User: The target is a SET domain-containing protein from Chromatiaceae.

Target sequence: MFDHPQEMHPMTAPDNKPNIGRLRERVAKGPSSLHGQGCFARVAFRAGDFIGTYQGREARRDGTYVLWISSDGKHWIGRSGRNLLRWLNHSNRPNAVFDGFDLYALTDIGIGEEITFDYTAGADHQR

Starting nanobody sequence: EVQLVESGGGLVKPGGSLRLSCAASGFILSRAYNAWFRQAPGKEREFVSAISVMGGTEYADSVKGRFTISRDNAKNSLYLQMNSLRAEDTAVYYCAAFADGGGGGPSEYWGQGTLVTVSS

This is the structural model for those sequences.
Amino acid sequence: MFDHPQEMHPMTAPDNKPNIGRLRERVAKGPSSLHGQGCFARVAFRAGDFIGTYQGREARRDGTYVLWISSDGKHWIGRSGRNLLRWLNHSNRPNAVFDGFDLYALTDIGIGEEITFDYTAGADHQR
Amino acid sequence: EVQLVESGGGLVKPGGSLRLSCAASGFILSRAYNAWFRQAPGKEREFVSAISVMGGTEYADSVKGRFTISRDNAKNSLYLQMNSLRAEDTAVYYCAAFADGGGGGPSEYWGQGTLVTVSS
Repeated sequence: MFDHPQEMHPMTAPDNKPNIGRLRERVAKGPSSLHGQGCFARVAFRAGDFIGTYQGREARRDGTYVLWISSDGKHWIGRSGRNLLRWLNHSNRPNAVFDGFDLYALTDIGIGEEITFDYTAGADHQR
Repeated sequence: EVQLVESGGGLVKPGGSLRLSCAASGFILSRAYNAWFRQAPGKEREFVSAISVMGGTEYADSVKGRFTISRDNAKNSLYLQMNSLRAEDTAVYYCAAFADGGGGGPSEYWGQGTLVTVSS
């Protein structure tokens, strides 16, 4: 039972997501120079563009592909990623950012460029 | 080291205004969910307002229309404009940030608080 939860949604863009087609038409899995496999742009993105939603099953335990969100620090919602965004790698100099489970371009991202995010919000100054 | 430092609290008469600030270091506020909480003496800490990564805002019912949250990404600072203050707004106000976590779990950061007293 959520104290805060669905009534206090972090804003996704309120019905402002463009109809941009399926995720596999916009991103791809491939070998990463950063770590193992990565997620790469198939189309160009401008800063602020919506890329996709981190979709998957609700998670009750942490795991390799689980992304956690909270609006109050007490109640965390986890999602075990099952789409192409599960291949996103961390970077201290990311070109994308999550708002809740929705991924947005932080900078312009060119075709073929690896898409990355910073799960520490700048707290990890290494790398 | 992550630090969140609140300022701007003080003594104000009912109906008055205050602006709280929270400066972040070692952490980028615009990459995380940011919030204000408050705790009155003898009470549990309660939600006041939040701003999402993309700028969406939320407010507790008790402060809607009187308080405005904002963030200045260039200054890495979070603000709470408090208008039409009431005695029941008296509390220590805390800045908080909640970063998504991978494998190691989620991260939450809290400031030390700034006292707001609303009294005749």

All structures and outcomes here come from computed predictions, not from measurements.

Should I expect the binder replacement D100P to leave binding intact, or change it?

Advisor: Change it, much for the better, in the prediction. In CDR3, D100 rests against target L67. P100 only grazes target L67, W68, I69, F98 and Y119, but binder G101 gains a backbone-to-backbone hydrogen bond with target W68. Removing a charge from these nonpolar surroundings may let the loop settle. D100P is carried forward in the running best.

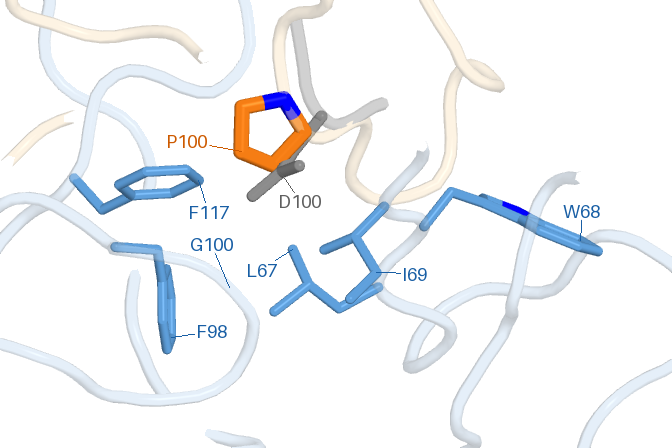
D100P near target L67, W68 and I69, with the old side chain gray, the new one orange and target residues blue. These views use one predicted model apiece and draw its polar contacts as dashes; the description keeps to bonds found in a majority of the models.

User: How does R31I with G103N look for binding?

Advisor: Poor; predicted binding deteriorates. In CDR1, I31 keeps target V97 and A121 and adds L106, but loses P94 and the salt bridge to D118. In CDR3, N103 trades faint contacts around target T64 for one with Y119. Either replacement could be responsible, and neither is kept.

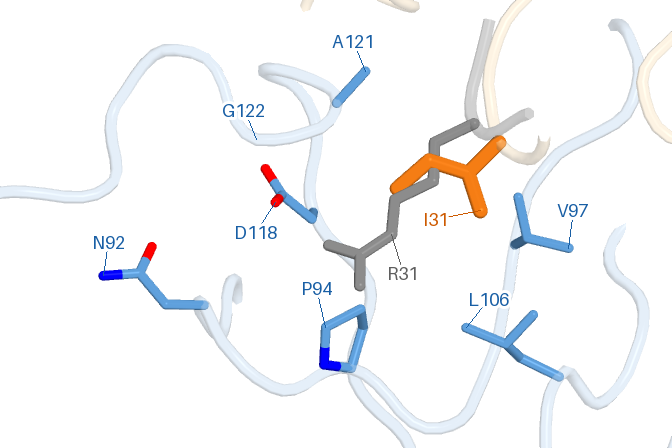
R31I beside target P94, V97, L106 and D118.

User: Would V53Y with G103Q bind any differently from the running best?

Advisor: Yes, far more weakly, as modelled. In CDR2, V53 lies against target V97, F98 and D99, whereas Y53 meets V97 and L106. Binder Q103 settles against target T64. The tyrosine may be too bulky, or the loop may need glycine's flexibility at 103.

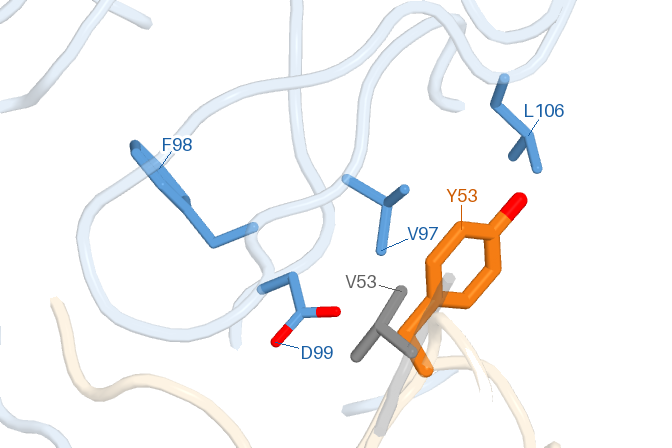
V53Y with target V97, F98, D99 and L106.

User: Report the expected outcome of P106Y with E108M relative to the running best.

Advisor: Likely severely impaired. In CDR3, P106 sits against target W68 and W76, and E108 against target G73. The variant cannot be placed reliably, so its contacts are unknown. Losing a compact, rigid proline beside the tryptophans is one possible cause.

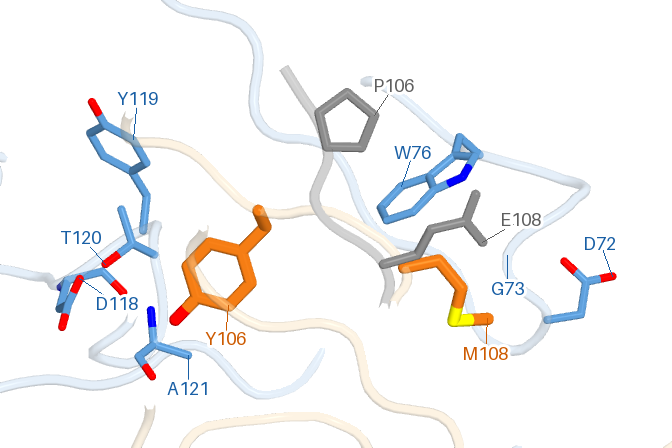
P106Y and E108M laid onto the earlier design's pose, near target G73, W76 and Y119.

User: What does R31L do to the strength of the complex?

Advisor: Nothing notable is predicted, so R31 stays. Leucine gives up target P94 and the D118 salt bridge, and touches V97, L106 and A121. That salt bridge therefore seems dispensable. Isoleucine has the same partners, which casts suspicion on G103N in the earlier pair, though isoleucine's different branching could also matter.

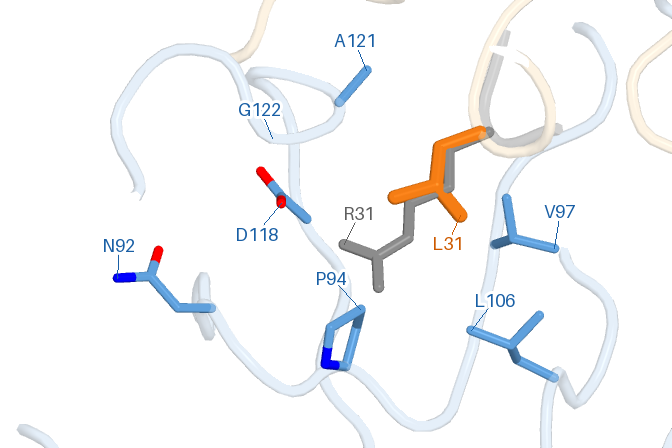
R31L among target V97, L106, D118 and A121.

User: Is complex formation favoured or disfavoured by F27L with Y33W?

Advisor: Disfavoured, according to the prediction. Both lie in CDR1: L27 still touches target A121, while W33 keeps a hydrogen bond to target D99 and adds M11 and S71. These contacts do not explain the decline. The pair is dropped.

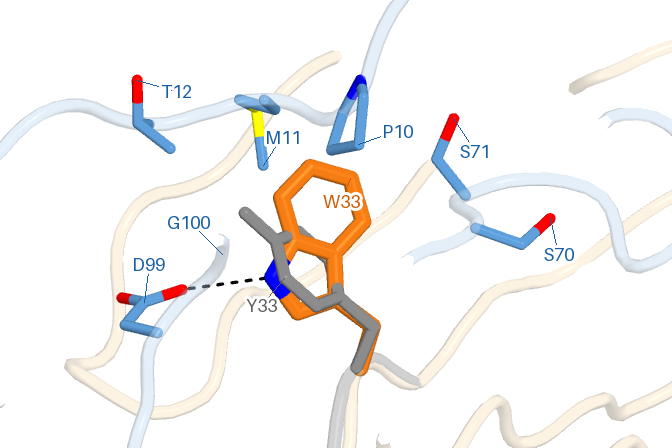
Y33W near target M11, S71 and D99.

User: Should I expect G102R with E108R to leave binding intact, or change it?

Advisor: Expect a change for the better. In CDR3, G102 only brushes target V66 and Y119. R102 lies along target Y65, V66 and L67, hydrogen bonding to Y54, Y119 and the backbone of R86 and L88. Binder R108 adds a hydrogen bond to the backbone of target G73. The larger network suggests R102 matters more, its long stem and polar tip both finding partners, but the trial does not separate them. Both enter the running best.

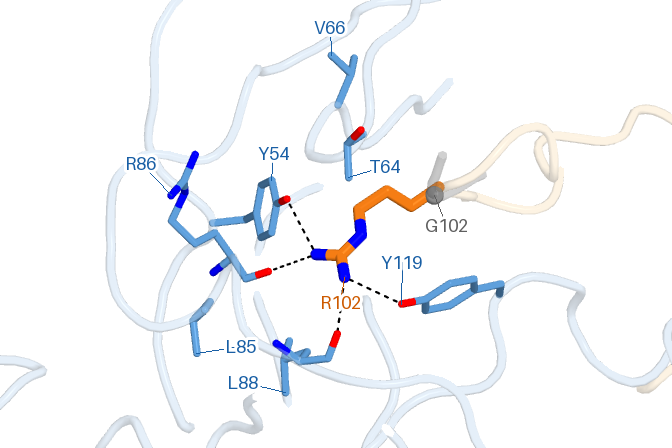
G102R with target Y54, V66, R86, L88 and Y119.

User: How does F98H with G104K look for binding?

Advisor: Very poor; computed binding deteriorates sharply. In CDR3, binder F98 covers the target loop from S70 to G73, while the smaller, more polar histidine meets only target G73 and W76. K104 forms a backbone hydrogen bond to target D62, which glycine hardly reaches. Reduced loop coverage or lost flexibility may be the cost.

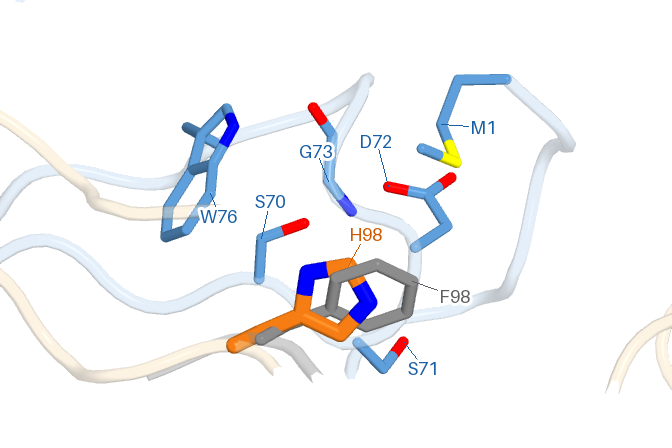
Binder F98H beside target S70, S71, D72, G73 and W76.

User: Would F27L with Y33W, now on this running best, make it bind any differently?

Advisor: Yes, it is again predicted to bind more weakly. L27 keeps target A121 but loses A123, and W33 leaves target S71 for M11, T12 and a hydrogen bond to D99. The binder shifts, and its R102 loses target Y54, V66 and L67 while gaining packing against Y119. The pair may thus disturb contacts beyond CDR1.

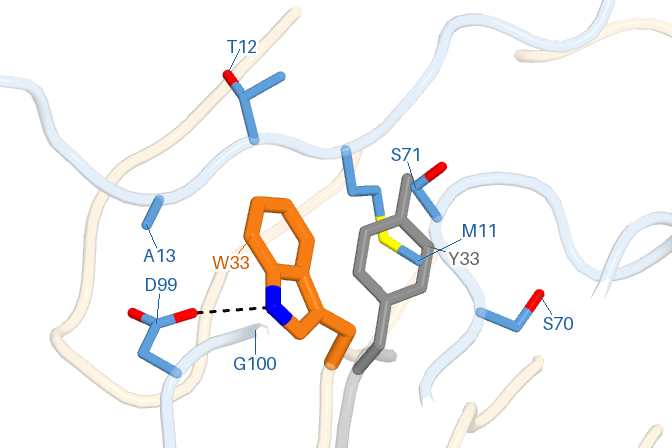
Y33W with target M11, T12, S71 and D99.

User: Report the expected outcome of S52R with R108E.

Advisor: Likely improved over the running best. In CDR2, S52 hydrogen bonds to target D99; R52 makes a salt bridge with it and also hydrogen bonds to the backbone of target P10. Restored E108 touches target G73 without the hydrogen bond, and binder R31 loses its salt bridge. Pairing a positive charge with D99 plausibly drives the gain, though it is not tested alone. Both replacements are carried forward.

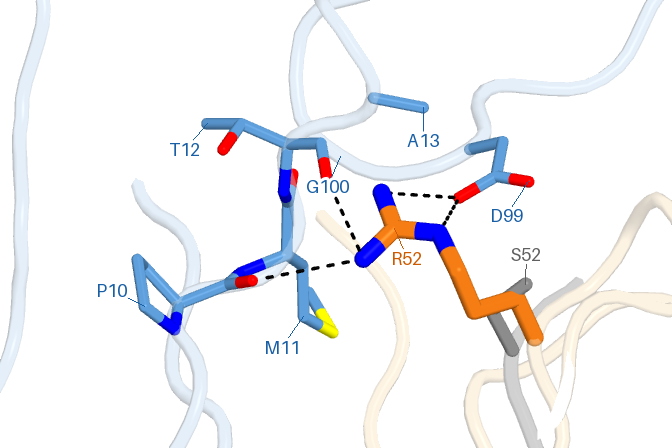
S52R near target P10 and D99.

User: What does G105I do to the strength of the complex?

Advisor: Nothing notable, as computed. In CDR3, G105 skims target W68 and W76, and isoleucine finds no lasting partner, so its extra nonpolar surface apparently goes unused. G105 stays.

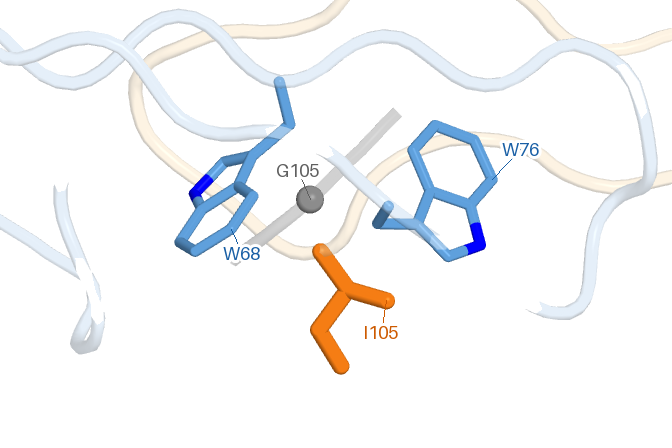
G105I with target W68 and W76.

User: Is complex formation favoured or disfavoured by E58N with E108N?

Advisor: Neither; predicted formation is essentially unaffected. In CDR2, N58 loses marginal contacts with target H9 and P10. N108 adds target W76 and a hydrogen bond to the G73 backbone, while the binder shifts and its framework F37 leaves target D72. Neither negative charge seems essential, but the running best stands.

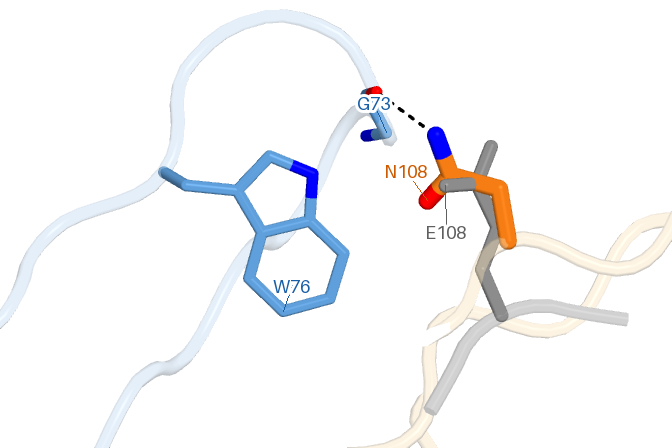
E108N beside target G73 and W76.

User: Should I expect E108D to leave binding intact, or change it?

Advisor: Expect it to stay intact. The shorter acid still touches target G73, suggesting that glutamate's extra reach matters little. E108 remains.

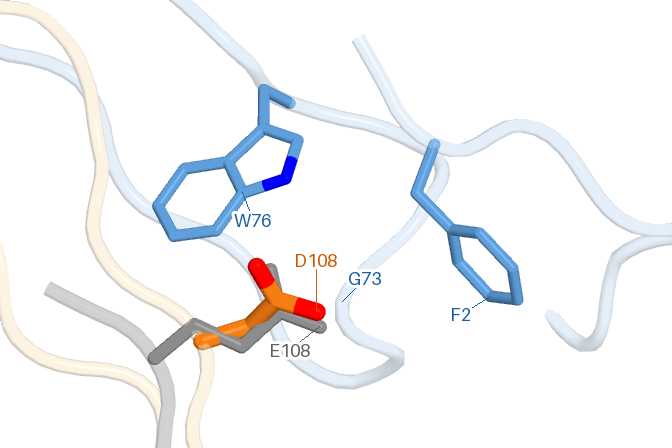
E108D near target G73 and W76.

User: How does G105F look for binding?

Advisor: Unremarkable, with modelled binding about the same. Phenylalanine leans on target Y119 instead of skimming W68 and W76, but binder P100 loses target L67 and binder P106 loses target I69. Gains and losses may cancel, and the replacement is not kept.

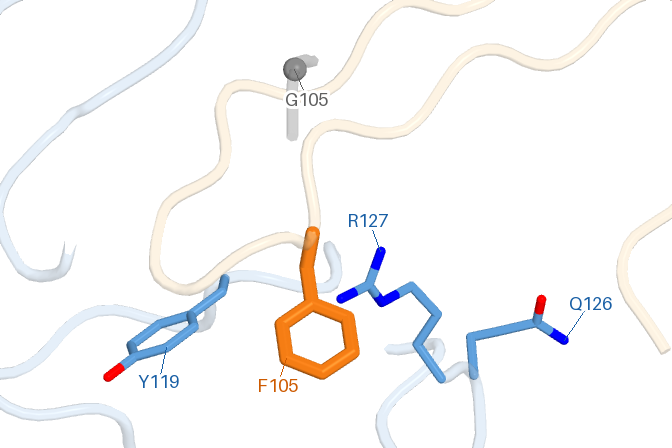
G105F near target Y119, Q126 and R127, with the old binder laid onto the new pose.

User: Would I28T with R102G bind any differently from the running best?

Advisor: Yes, more weakly, by prediction. In CDR1, T28 preserves the backbone hydrogen bond with target A121. G102 retains only glancing contacts, giving up the hydrogen bonds to target Y54, R86 and L88 and the packing along Y65 to L67. This supports a role for R102, although I28T may contribute.

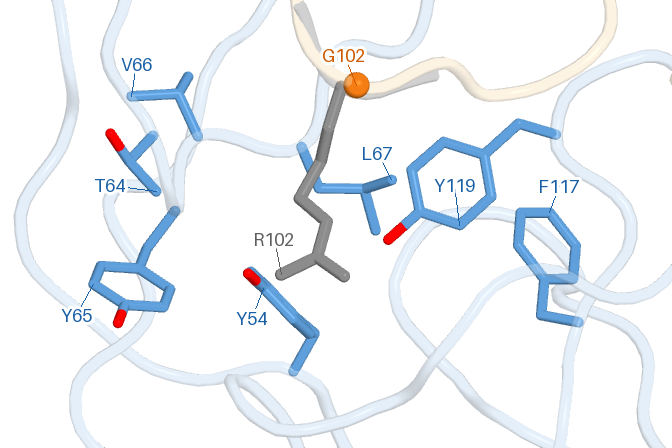
R102G with target Y54, Y65, V66 and L67.

User: Report the expected outcome of P100A with E108D.

Advisor: Likely comparable to the running best, which stands. P100 now nestles against target L67, I69 and F98, and alanine touches them more lightly; D108 keeps target G73. Since E108D alone is neutral, alanine appears adequate. The benefit of D100P may owe more to removing aspartate than to proline's rigidity.

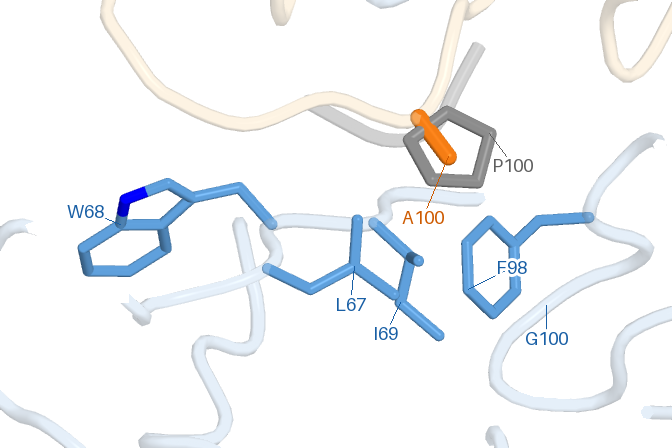
P100A among target L67, W68, I69 and F98.

User: What does F27I with M54N do to the strength of the complex?

Advisor: It is predicted to weaken it. I27 keeps target A123 but loses A121. In CDR2, N54 still hydrogen bonds to target D99 but lacks methionine's contact with target Y104. Both shed nonpolar packing, so either could account for the decline.

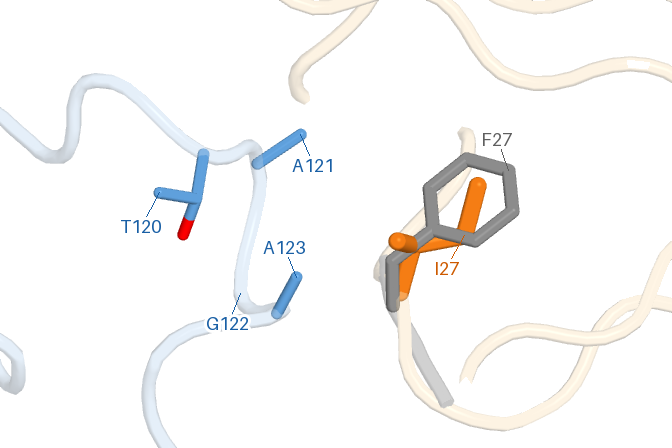
F27I beside target A121, G122 and A123.

User: Is complex formation favoured or disfavoured by P100Y?

Advisor: Disfavoured, as modelled. Tyrosine keeps target I69 and F98 and reaches target D99 and G100, but loses L67. Binder P106 also loses target I69, and binder S107 its hydrogen bond to the backbone of target Y119. The large ring probably crowds a site suited to proline or alanine.

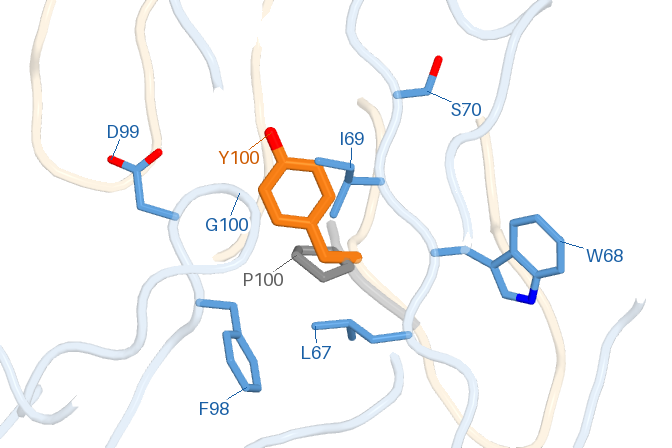
P100Y with target L67, I69, F98 and D99.

User: Which design is best overall?

Advisor: The one carrying S52R, D100P and G102R, which is predicted to bind far better than the start.

Final sequence: EVQLVESGGGLVKPGGSLRLSCAASGFILSRAYNAWFRQAPGKEREFVSAIRVMGGTEYADSVKGRFTISRDNAKNSLYLQMNSLRAEDTAVYYCAAFAPGRGGGPSEYWGQGTLVTVSS

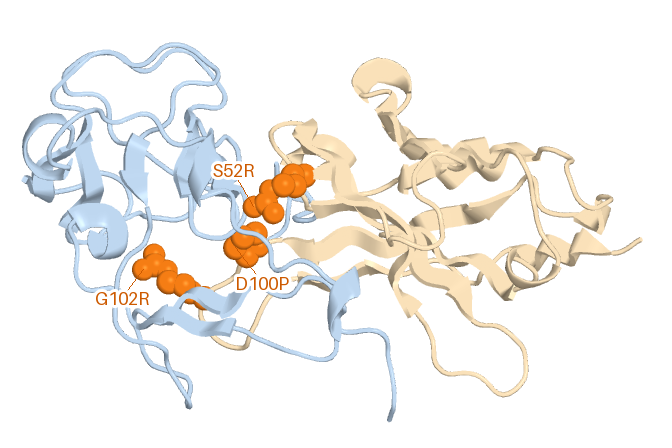
The whole final complex, with the target pale blue, the binder pale orange and side chains that differ from the start as orange spheres.

User: What does this target want from a binder?

Advisor: The predictions favour a small, uncharged residue at binder position 100, facing target L67, I69 and F98, with binder G101 paired to the backbone of target W68. They also favour designs with arginine at 102, reaching target Y54 and nearby backbone, and at 52, opposite target D99.

On evidence from paired replacements, they favour keeping the binder's aromatic F27, Y33 and F98, nonpolar V53, M54 and P106, and flexible G103 and G104. Binder positions 58, 105 and 108 tolerate some variation, and 31 accepts leucine. They disfavour aspartate or a bulky ring at 100, and strongly disfavour the pairs V53Y with G103Q, P106Y with E108M, and F98H with G104K.